A tyrosine with isoleucine and valine nearby marks one end of the binding site on the target, an HTH araC/xylS-type domain-containing protein from unclassified Lachnospiraceae. The site is mostly helical and mixes nonpolar with charged side chains. The starting design is a 64-residue minibinder with three helices.

Target sequence: MGKKTVTEQVLSYIESNLDKELTLEKIAKELNYSKFYLARQFKRNIGVTLHKYIQSRRLTEAAGKLAESGKPIIEIAFEAGYGSQQAFTKAFCKEFMCTPQKYRKIGKVVQRRNKTGMNLNRIEKSNLYLFVEGRAAA

Starting design: SDDSAIFFKAIAFDILFKAIAKGVKISFKEFEKPFKKLLKKANGNSEEVLRELKKLIKKIKDSQ

Folding the sequences together gives this model.
């Protein structure tokens, strides 16, 4: 009764292990499911392959680090699971249509434009989370 | 400008991924393509992006 579905278990595992090894083989082994069953259930429920989901999720995490920290891009690339900054840059450009360096510069400009109290990163994020969960009343 | 829209794409995806992880039933595939089109149209207006994002999320939730 309140038992998580396979897909919910996979999503929880991904969120808790985003900076670690995240392969179909590893996740299936840790959650005690066959690779075929897990991959099929995940794609059915989420609409993309597990690999694509993890890649997009990691690139999104990296974008936040680019905008909110001064951490070297090569470190952000390795934390996102890439073996080189070049591989990271290629994937990031494909996902966001700009380089990590340009994205970092954009983040600095947007923050200056929002300094007058329109802090979209914090207030609007909170409101959107509540809206998506169905808890935000107008 | 395109710069603001690109920046808000990552914020919107962060919100989406966190909502999916908390059990909100939103198909990633059904969200991604329409949202990319929305970003191209928004011309960097952050209020418009957020407003249209809420409409998209509501439409997807209503269709399930």
């Amino acid at each position: 009764m309140g038992k998580k579905t396979v897909t919910e278990q996979v999503l929880s595992y991904i969120e808790s292990n985003l900076d670690k090894e995240l392969t179909l083989e590893k996740i299936a082994k840790e959650l005690n499911y066959s690779k075929f069953y897990l991959a099929r259930q995940f794609k059915r429920n989420i609409g993309v392959t597990l690999h694509k989901y993890i890649q997009s999720r990691r690139l999104t995490e990296a974008a936040g680090k680019l905008a909110e920290s001064g951490k070297p891009i090569i470190e952000i690339a390795f934390e996102a699971g890439y073996g080189s900054q070049q591989a990271f840059t290629k994937a990031f450009c494909k996902e966001f249509m700009c380089t990590p360096q340009k994205y970092r510069k954009i983040g600095k400009v947007v923050q200056r434009r929002n300094k007058t109290g329109m802090n979209l990163n914090r207030i609007e994020k909170s409101n959107l989370y509540l809206f998506v969960e169905g808890r935000a009343a107008a | 400008s395109d710069d603001s829209a690109i920046f808000f794409k990552a914020i919107a995806f962060d919100i989406l991924f966190k909502a999916i992880a908390k059990g909100v039933k939103i198909s990633f595939k059904e969200f991604e393509k329409p949202f990319k089109k929305l970003l191209k149209k928004a011309n960097g207006n952050s209020e418009e992006v957020l407003r249209e994002l809420k409409k998209l999320i509501k439409k997807i939730k209503d269709s399930q």

All structures and binding effects here are computed, so they are plausible estimates rather than measurements. Each round makes replacements in the working design, the best binder predicted so far.

Round 1 tests K61→L in binder helix 3, where the lysine hydrogen-bonds to the backbone of target V132. In the prediction, the variant looks like neither a better nor a worse binder than the working design, and it is not kept. Leucine cannot make that bond and only grazes target R135, which suggests the bond contributes little.

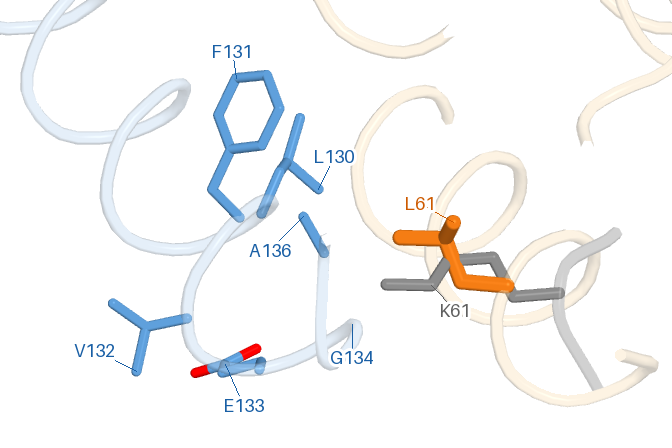
K61→L near target F131, V132 and E133, with the old side chain gray, the new one orange and target residues blue. These views use one predicted model apiece and draw its polar contacts as dashes; the text follows the consensus of the predictions, so the two can differ.

Round 2 combines F7→R and D14→A in helix 1. F7 lies against target A67, Y103, I106, G107 and V110, with a backbone hydrogen bond to Y103, while D14 sits near the like-charged target E61. Predicted binding is far weaker than that of the working design, and both replacements are dropped. The variant has no reliable placement on the target. A charge in the nonpolar patch around F7 is a plausible cause, but D14→A may share the blame.

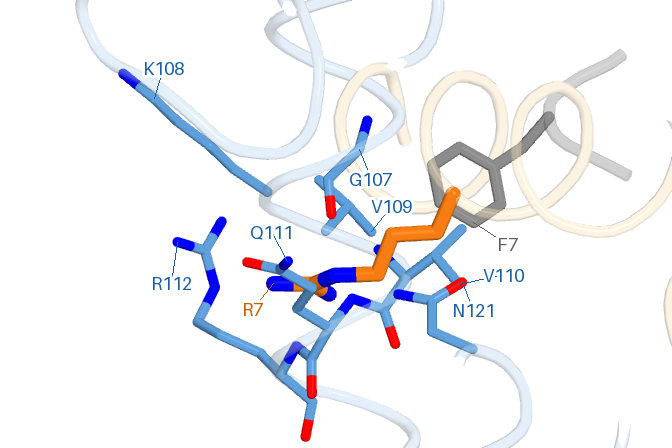
F7→R, overlaid on the earlier design's pose, near target G107, V110 and Q111.

Round 3 makes D3→W, I6→R and K18→I in helix 1 and K54→W in helix 3. On the target, D3 touches I106, I6 touches C98 and Y103, K18 rests on Y129, and K54 lies across L128 and F131. Versus the working design, the variant is predicted to be a much weaker binder and is discarded. Its position on the target is uncertain. Arginine may suit the nonpolar surroundings of position 6 poorly, though no single replacement can be held responsible.

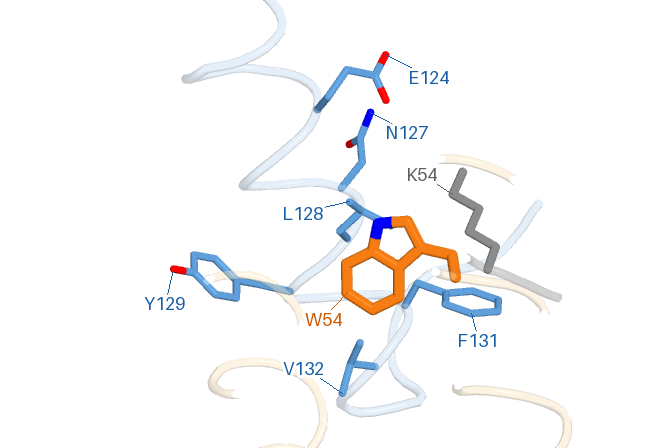
K54→W, overlaid on the earlier design's pose, near target E124, L128 and F131.

Round 4 tests F17→V in helix 1, where the ring spans target Y53, S56, R57 and T60. The variant looks like a worse binder in the model, so F17 stays. No dependable pose emerges. Valine is probably too short to cover this surface, and its branching near the backbone also suits a helix less well.

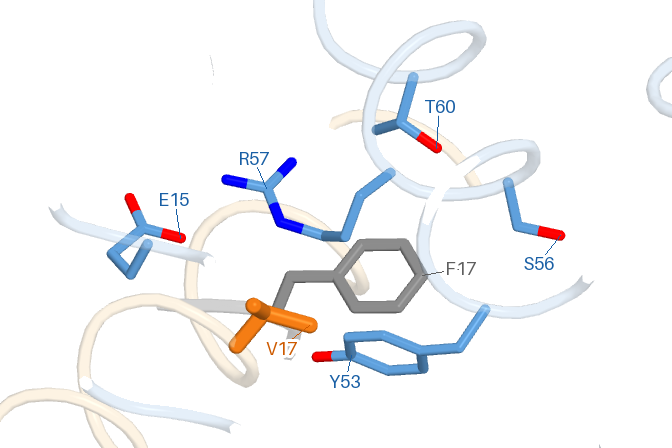
F17→V beside target Y53, S56, R57 and T60.

Round 5 tests F35→L in helix 2, at a position with no consistent target contact. Computed binding is stronger, and the variant becomes the working design. L35 also stays off the target, but the pose shifts. Binder F28 gains packing against target I46 and Y53, while binder F7 loses target A67 and its bond to Y103, and binder A19 leaves target V132. The effect is presumably indirect, perhaps through the way the binder's helices fit together.

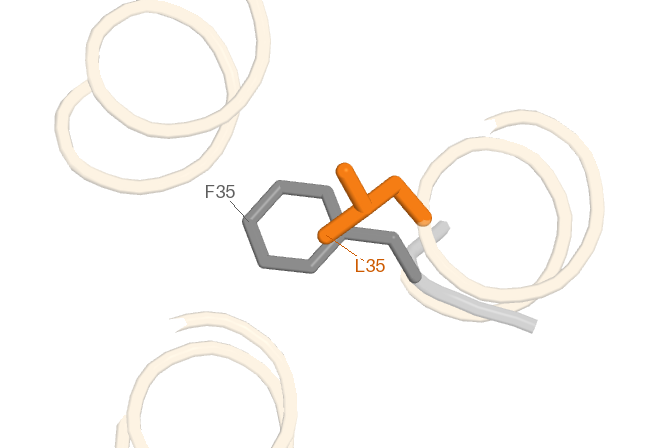
F35→L, with no target residue near enough to be drawn.

Round 6 pairs F7→Y with A19→L in helix 1. F7 now contacts target Y103, I106, G107 and V110, and A19 makes no lasting contact. Against the working design, the variant is predicted to be the stronger binder, and both replacements are kept. Y7 retains these partners except I106 and restores the backbone bond to Y103, while L19 reaches target V132. Keeping a ring at one position and lengthening a nonpolar side chain at the other may both help, but their effects are not separated.

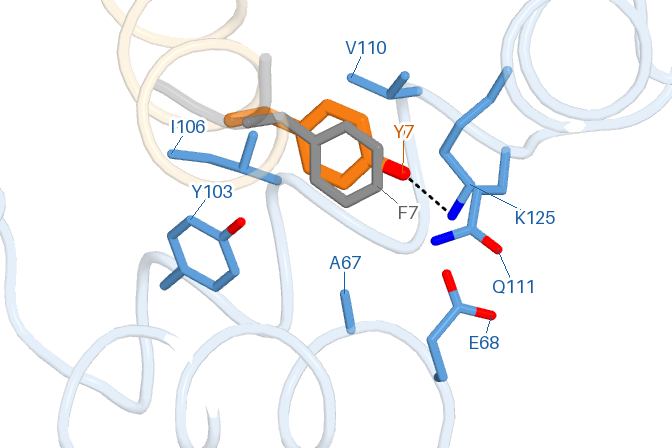
F7→Y among target Y103, I106, V110, Q111 and K125.

Round 7 combines F28→M in helix 2 with K61→L in helix 3. F28 sits against target I46, V48 and Y53, and K61 bonds to the backbone of target F131 and V132. The model makes the variant look like a better binder, and it becomes the working design. M28 touches V48 and forms a backbone-to-backbone hydrogen bond with I46, and L61 leans on target R135. Flexible methionine may let the backbones meet more easily. The neutral result in round 1 points toward M28, but it came from an earlier design and does not settle the credit.

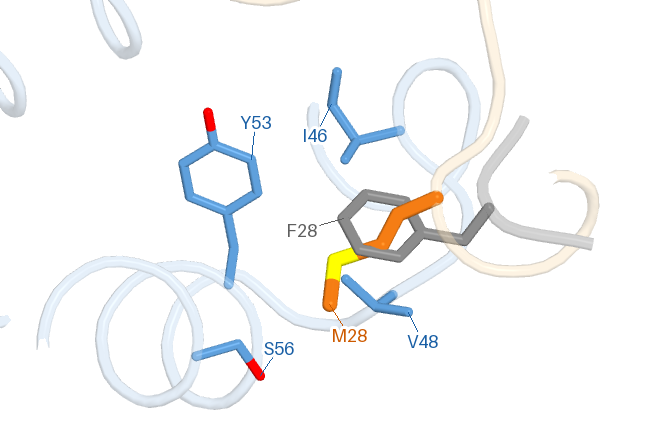
F28→M beside target I46, V48 and Y53.

Round 8 tests I15→L in helix 1, where isoleucine nestles against target L128, Y129 and V132. Expected binding is on par with that of the working design, so I15 remains. Leucine meets the same residues, and a salt bridge appears between binder K22 and target E133. The patch apparently accepts either shape of a medium-sized aliphatic side chain.

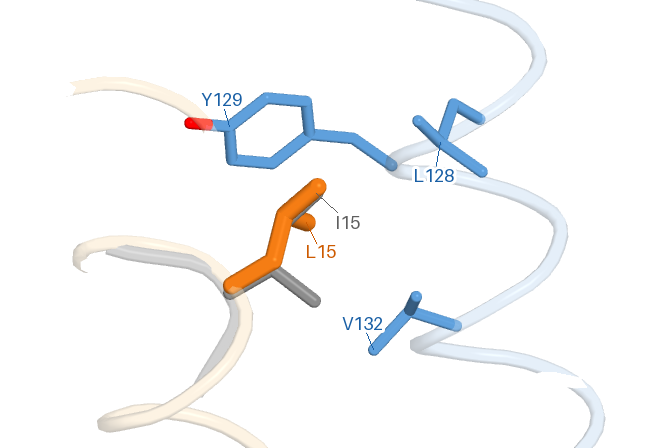
I15→L against target L128, Y129 and V132.

Round 9 makes D3→Q and F17→W in helix 1. D3 forms a salt bridge with target K102 and touches I106, while F17 covers target Y53, S56, R57 and T60. Versus the working design, the variant is predicted to be the weaker binder and is set aside. Q3 keeps both neighbors but loses the charge pairing. W17 keeps its partners and adds a hydrogen bond to S56, yet binder D14 and K18 lose their packing on target Y129. The missing salt bridge, displacement by the larger ring, or both could be responsible.

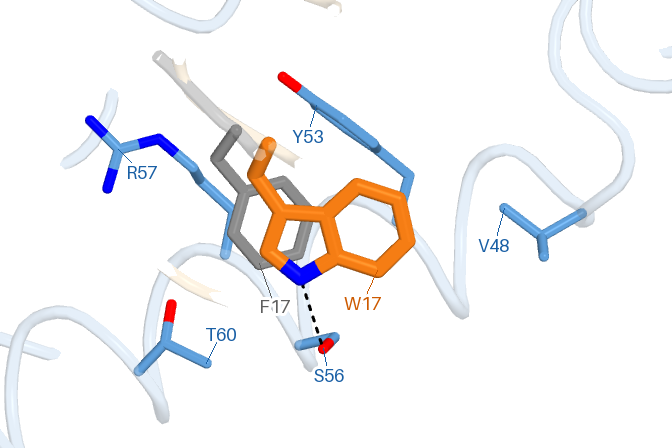
F17→W beside target Y53, S56, R57 and T60.

Round 10 pairs K9→R in helix 1 with L53→W in helix 3. K9 hydrogen-bonds to the backbone of target E95, and L53 touches target L128. The variant looks like a far worse binder in the prediction, and neither replacement is kept. R9 bonds to the backbone of target F96 instead and rests against that residue, while W53 still meets L128. Binder Y7 exchanges its contacts with target Q111 and K125 for Y103 and I106. The added bulk may unsettle the fit, but the contacts do not explain so large a loss.

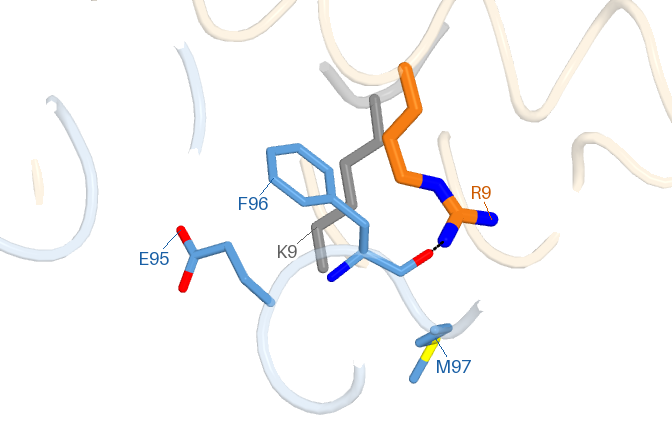
K9→R near target E95, F96 and M97.

Round 11 makes I11→V and F13→L in helix 1, M28→L in helix 2 and L50→I in helix 3. On the target, I11 contacts K125 and Y129, F13 brushes T60, M28 bonds to I46 and touches V48, and L50 meets N121, E124 and K125. Modelled binding is weaker, and the working design stands. V11 keeps its partners, L13 settles on T60 and F96, L28 adds Y53, and I50 moves to E124 and L128. Binder D14 and K18 again lose their packing on target Y129, which may matter, though the responsible replacement is unknown.

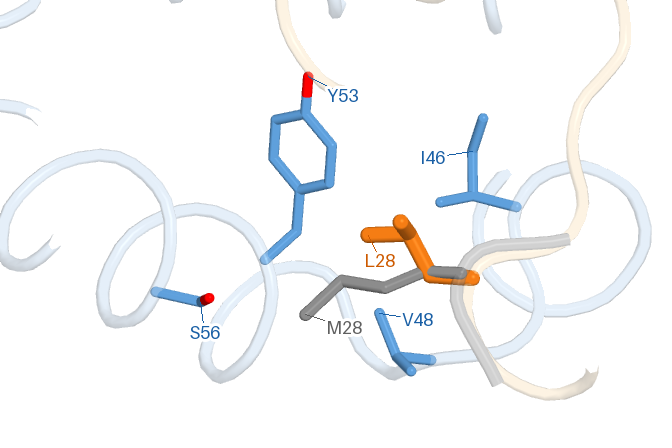
M28→L beside target I46, V48 and Y53.

Round 12 tests I15→Y, at the helix 1 position facing target L128, Y129 and V132. Compared with the working design, the variant is expected to be a much weaker binder, so I15 is retained. Tyrosine loses V132 and reaches target K125, and binder Y7 gives up target Q111 and K125. Since leucine is tolerated here, the likely problem is a ring too large or too polar for the space.

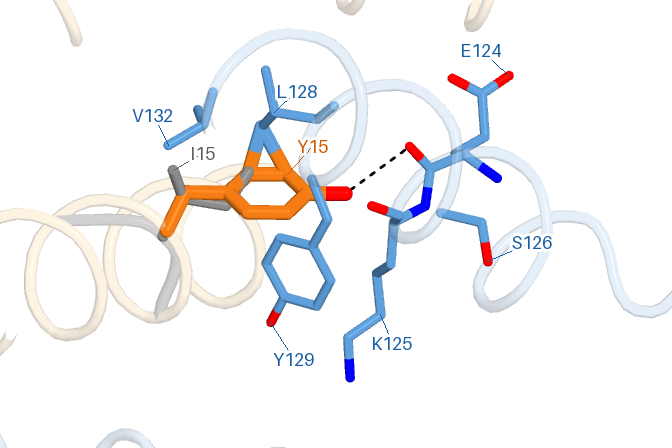
I15→Y among target K125, L128, Y129 and V132.

Round 13 combines D14→R in helix 1 with S46→P in helix 3. D14 now rests against target Y129 and hydrogen-bonds to it, and S46 only skims target N121. As modelled, the variant looks like a far worse binder and is dropped. R14 leaves Y129 for target T60, G64 and a salt bridge with E68, while P46 makes no stable contact. Losing Y129 may outweigh the new charge pair, and proline may distort the helix.

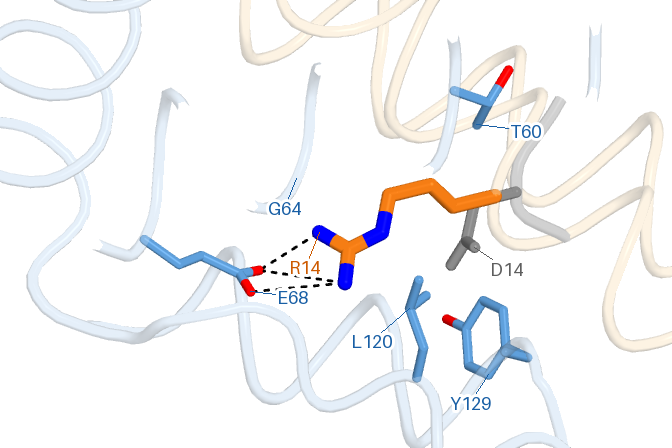
D14→R near target T60, G64, E68 and Y129.

Round 14 tests S4→V in helix 1, where serine lies at the edge of contact with target V110. Predicted binding is stronger, and the variant becomes the working design. V4 has no persistent target contact, but binder Y7 regains its backbone bond to target Y103 and binder K9 settles against target F96. A small change in the seating of helix 1 is possible, although the local contacts offer no direct explanation.

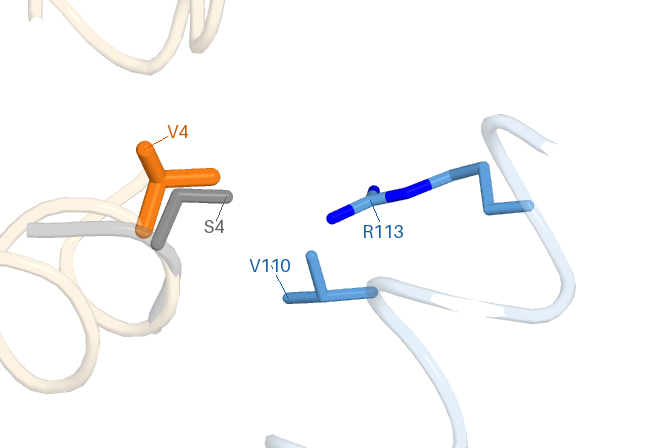
S4→V near target V110 and R113.

Round 15 makes F8→Y in helix 1 and K37→R in helix 2, where neither old residue holds a regular target contact. Versus the working design, the variant is predicted to be about as good a binder, and it is not adopted. Y8 reaches target V110, while R37 stays off the interface. The added contact seems to be worth little in this pairing.

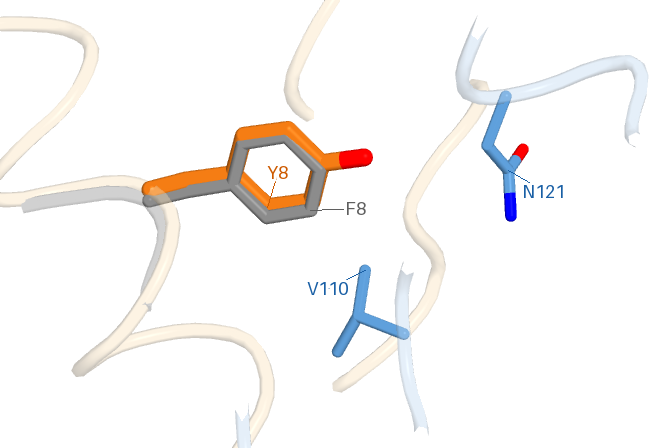
F8→Y near target V110 and N121.

Round 16 combines F8→Y, I11→V and I20→L in helix 1 with S27→N in the following loop. F8 lacks a firm partner, I11 contacts target K125 and Y129, I20 touches target L11 and Y53, and S27 skims target N45, I46 and G47. The variant looks like a better binder in the prediction, and all these replacements are kept. Y8 meets V110, V11 retains its partners, L20 keeps only Y53, and N27 remains marginal. Binder M28 gains packing against target I46 and Y53. The nearby replacements at 20 and 27 may seat it better, but neither is tested alone.

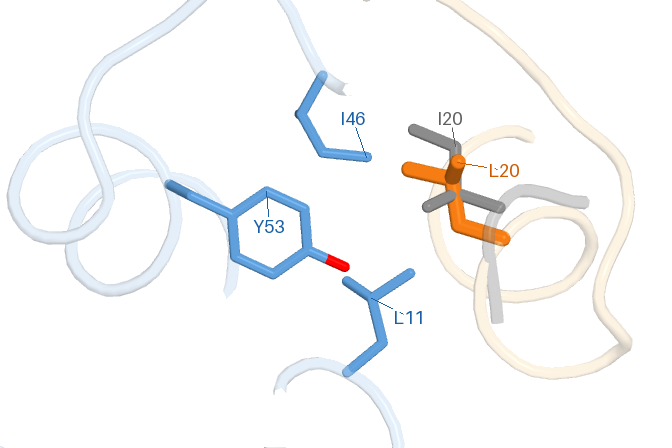
I20→L beside target L11, I46 and Y53.

The round 16 variant is the best overall. It has a confidently modelled interface and is predicted to bind far better than the starting design. It carries S4→V, F7→Y, F8→Y, I11→V, A19→L, I20→L, S27→N, F28→M, F35→L and K61→L.

Final design: SDDVAIYYKAVAFDILFKLLAKGVKINMKEFEKPLKKLLKKANGNSEEVLRELKKLIKKILDSQ

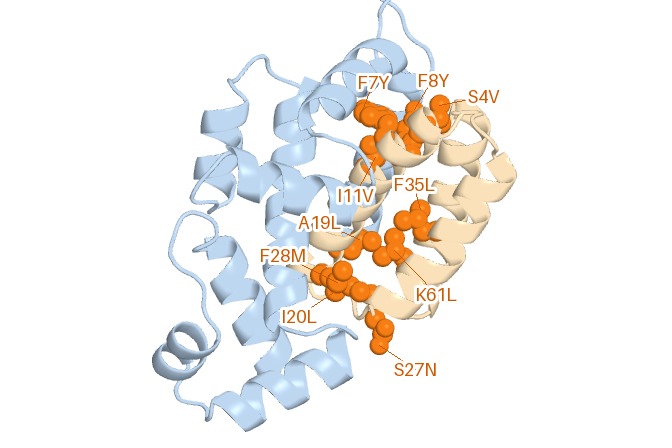
The whole final complex, with the target pale blue, the binder pale orange and side chains that differ from the start as orange spheres.

For this target, the predictions favor an interface carried mainly by binder helix 1. Position 7 suits an aromatic ring against target G107 and V110, and tyrosine there also hydrogen-bonds to target Q111 and K125. Position 17 favors phenylalanine across target Y53, S56, R57 and T60. Position 15 takes isoleucine or leucine against target L128, Y129 and V132, a surface that binder L19, L53 and I57 help cover. In helix 2, methionine at 28 fits target I46, V48 and Y53. The favored design also keeps binder D3 paired with target K102 and binder D14 bonded to target Y129, although neither is tested alone. Positions 4 and 35 show that residues without direct contacts can improve predicted binding.

The clearest replacements to avoid are valine at 17 and tyrosine at 15. Arginine at 6, 7, 9 or 14, tryptophan at 3, 17, 53 or 54, and proline at 46 are also suspect, but each appears only alongside other replacements. Overall, the predictions favor closely fitted nonpolar side chains over added bulk or positive charge.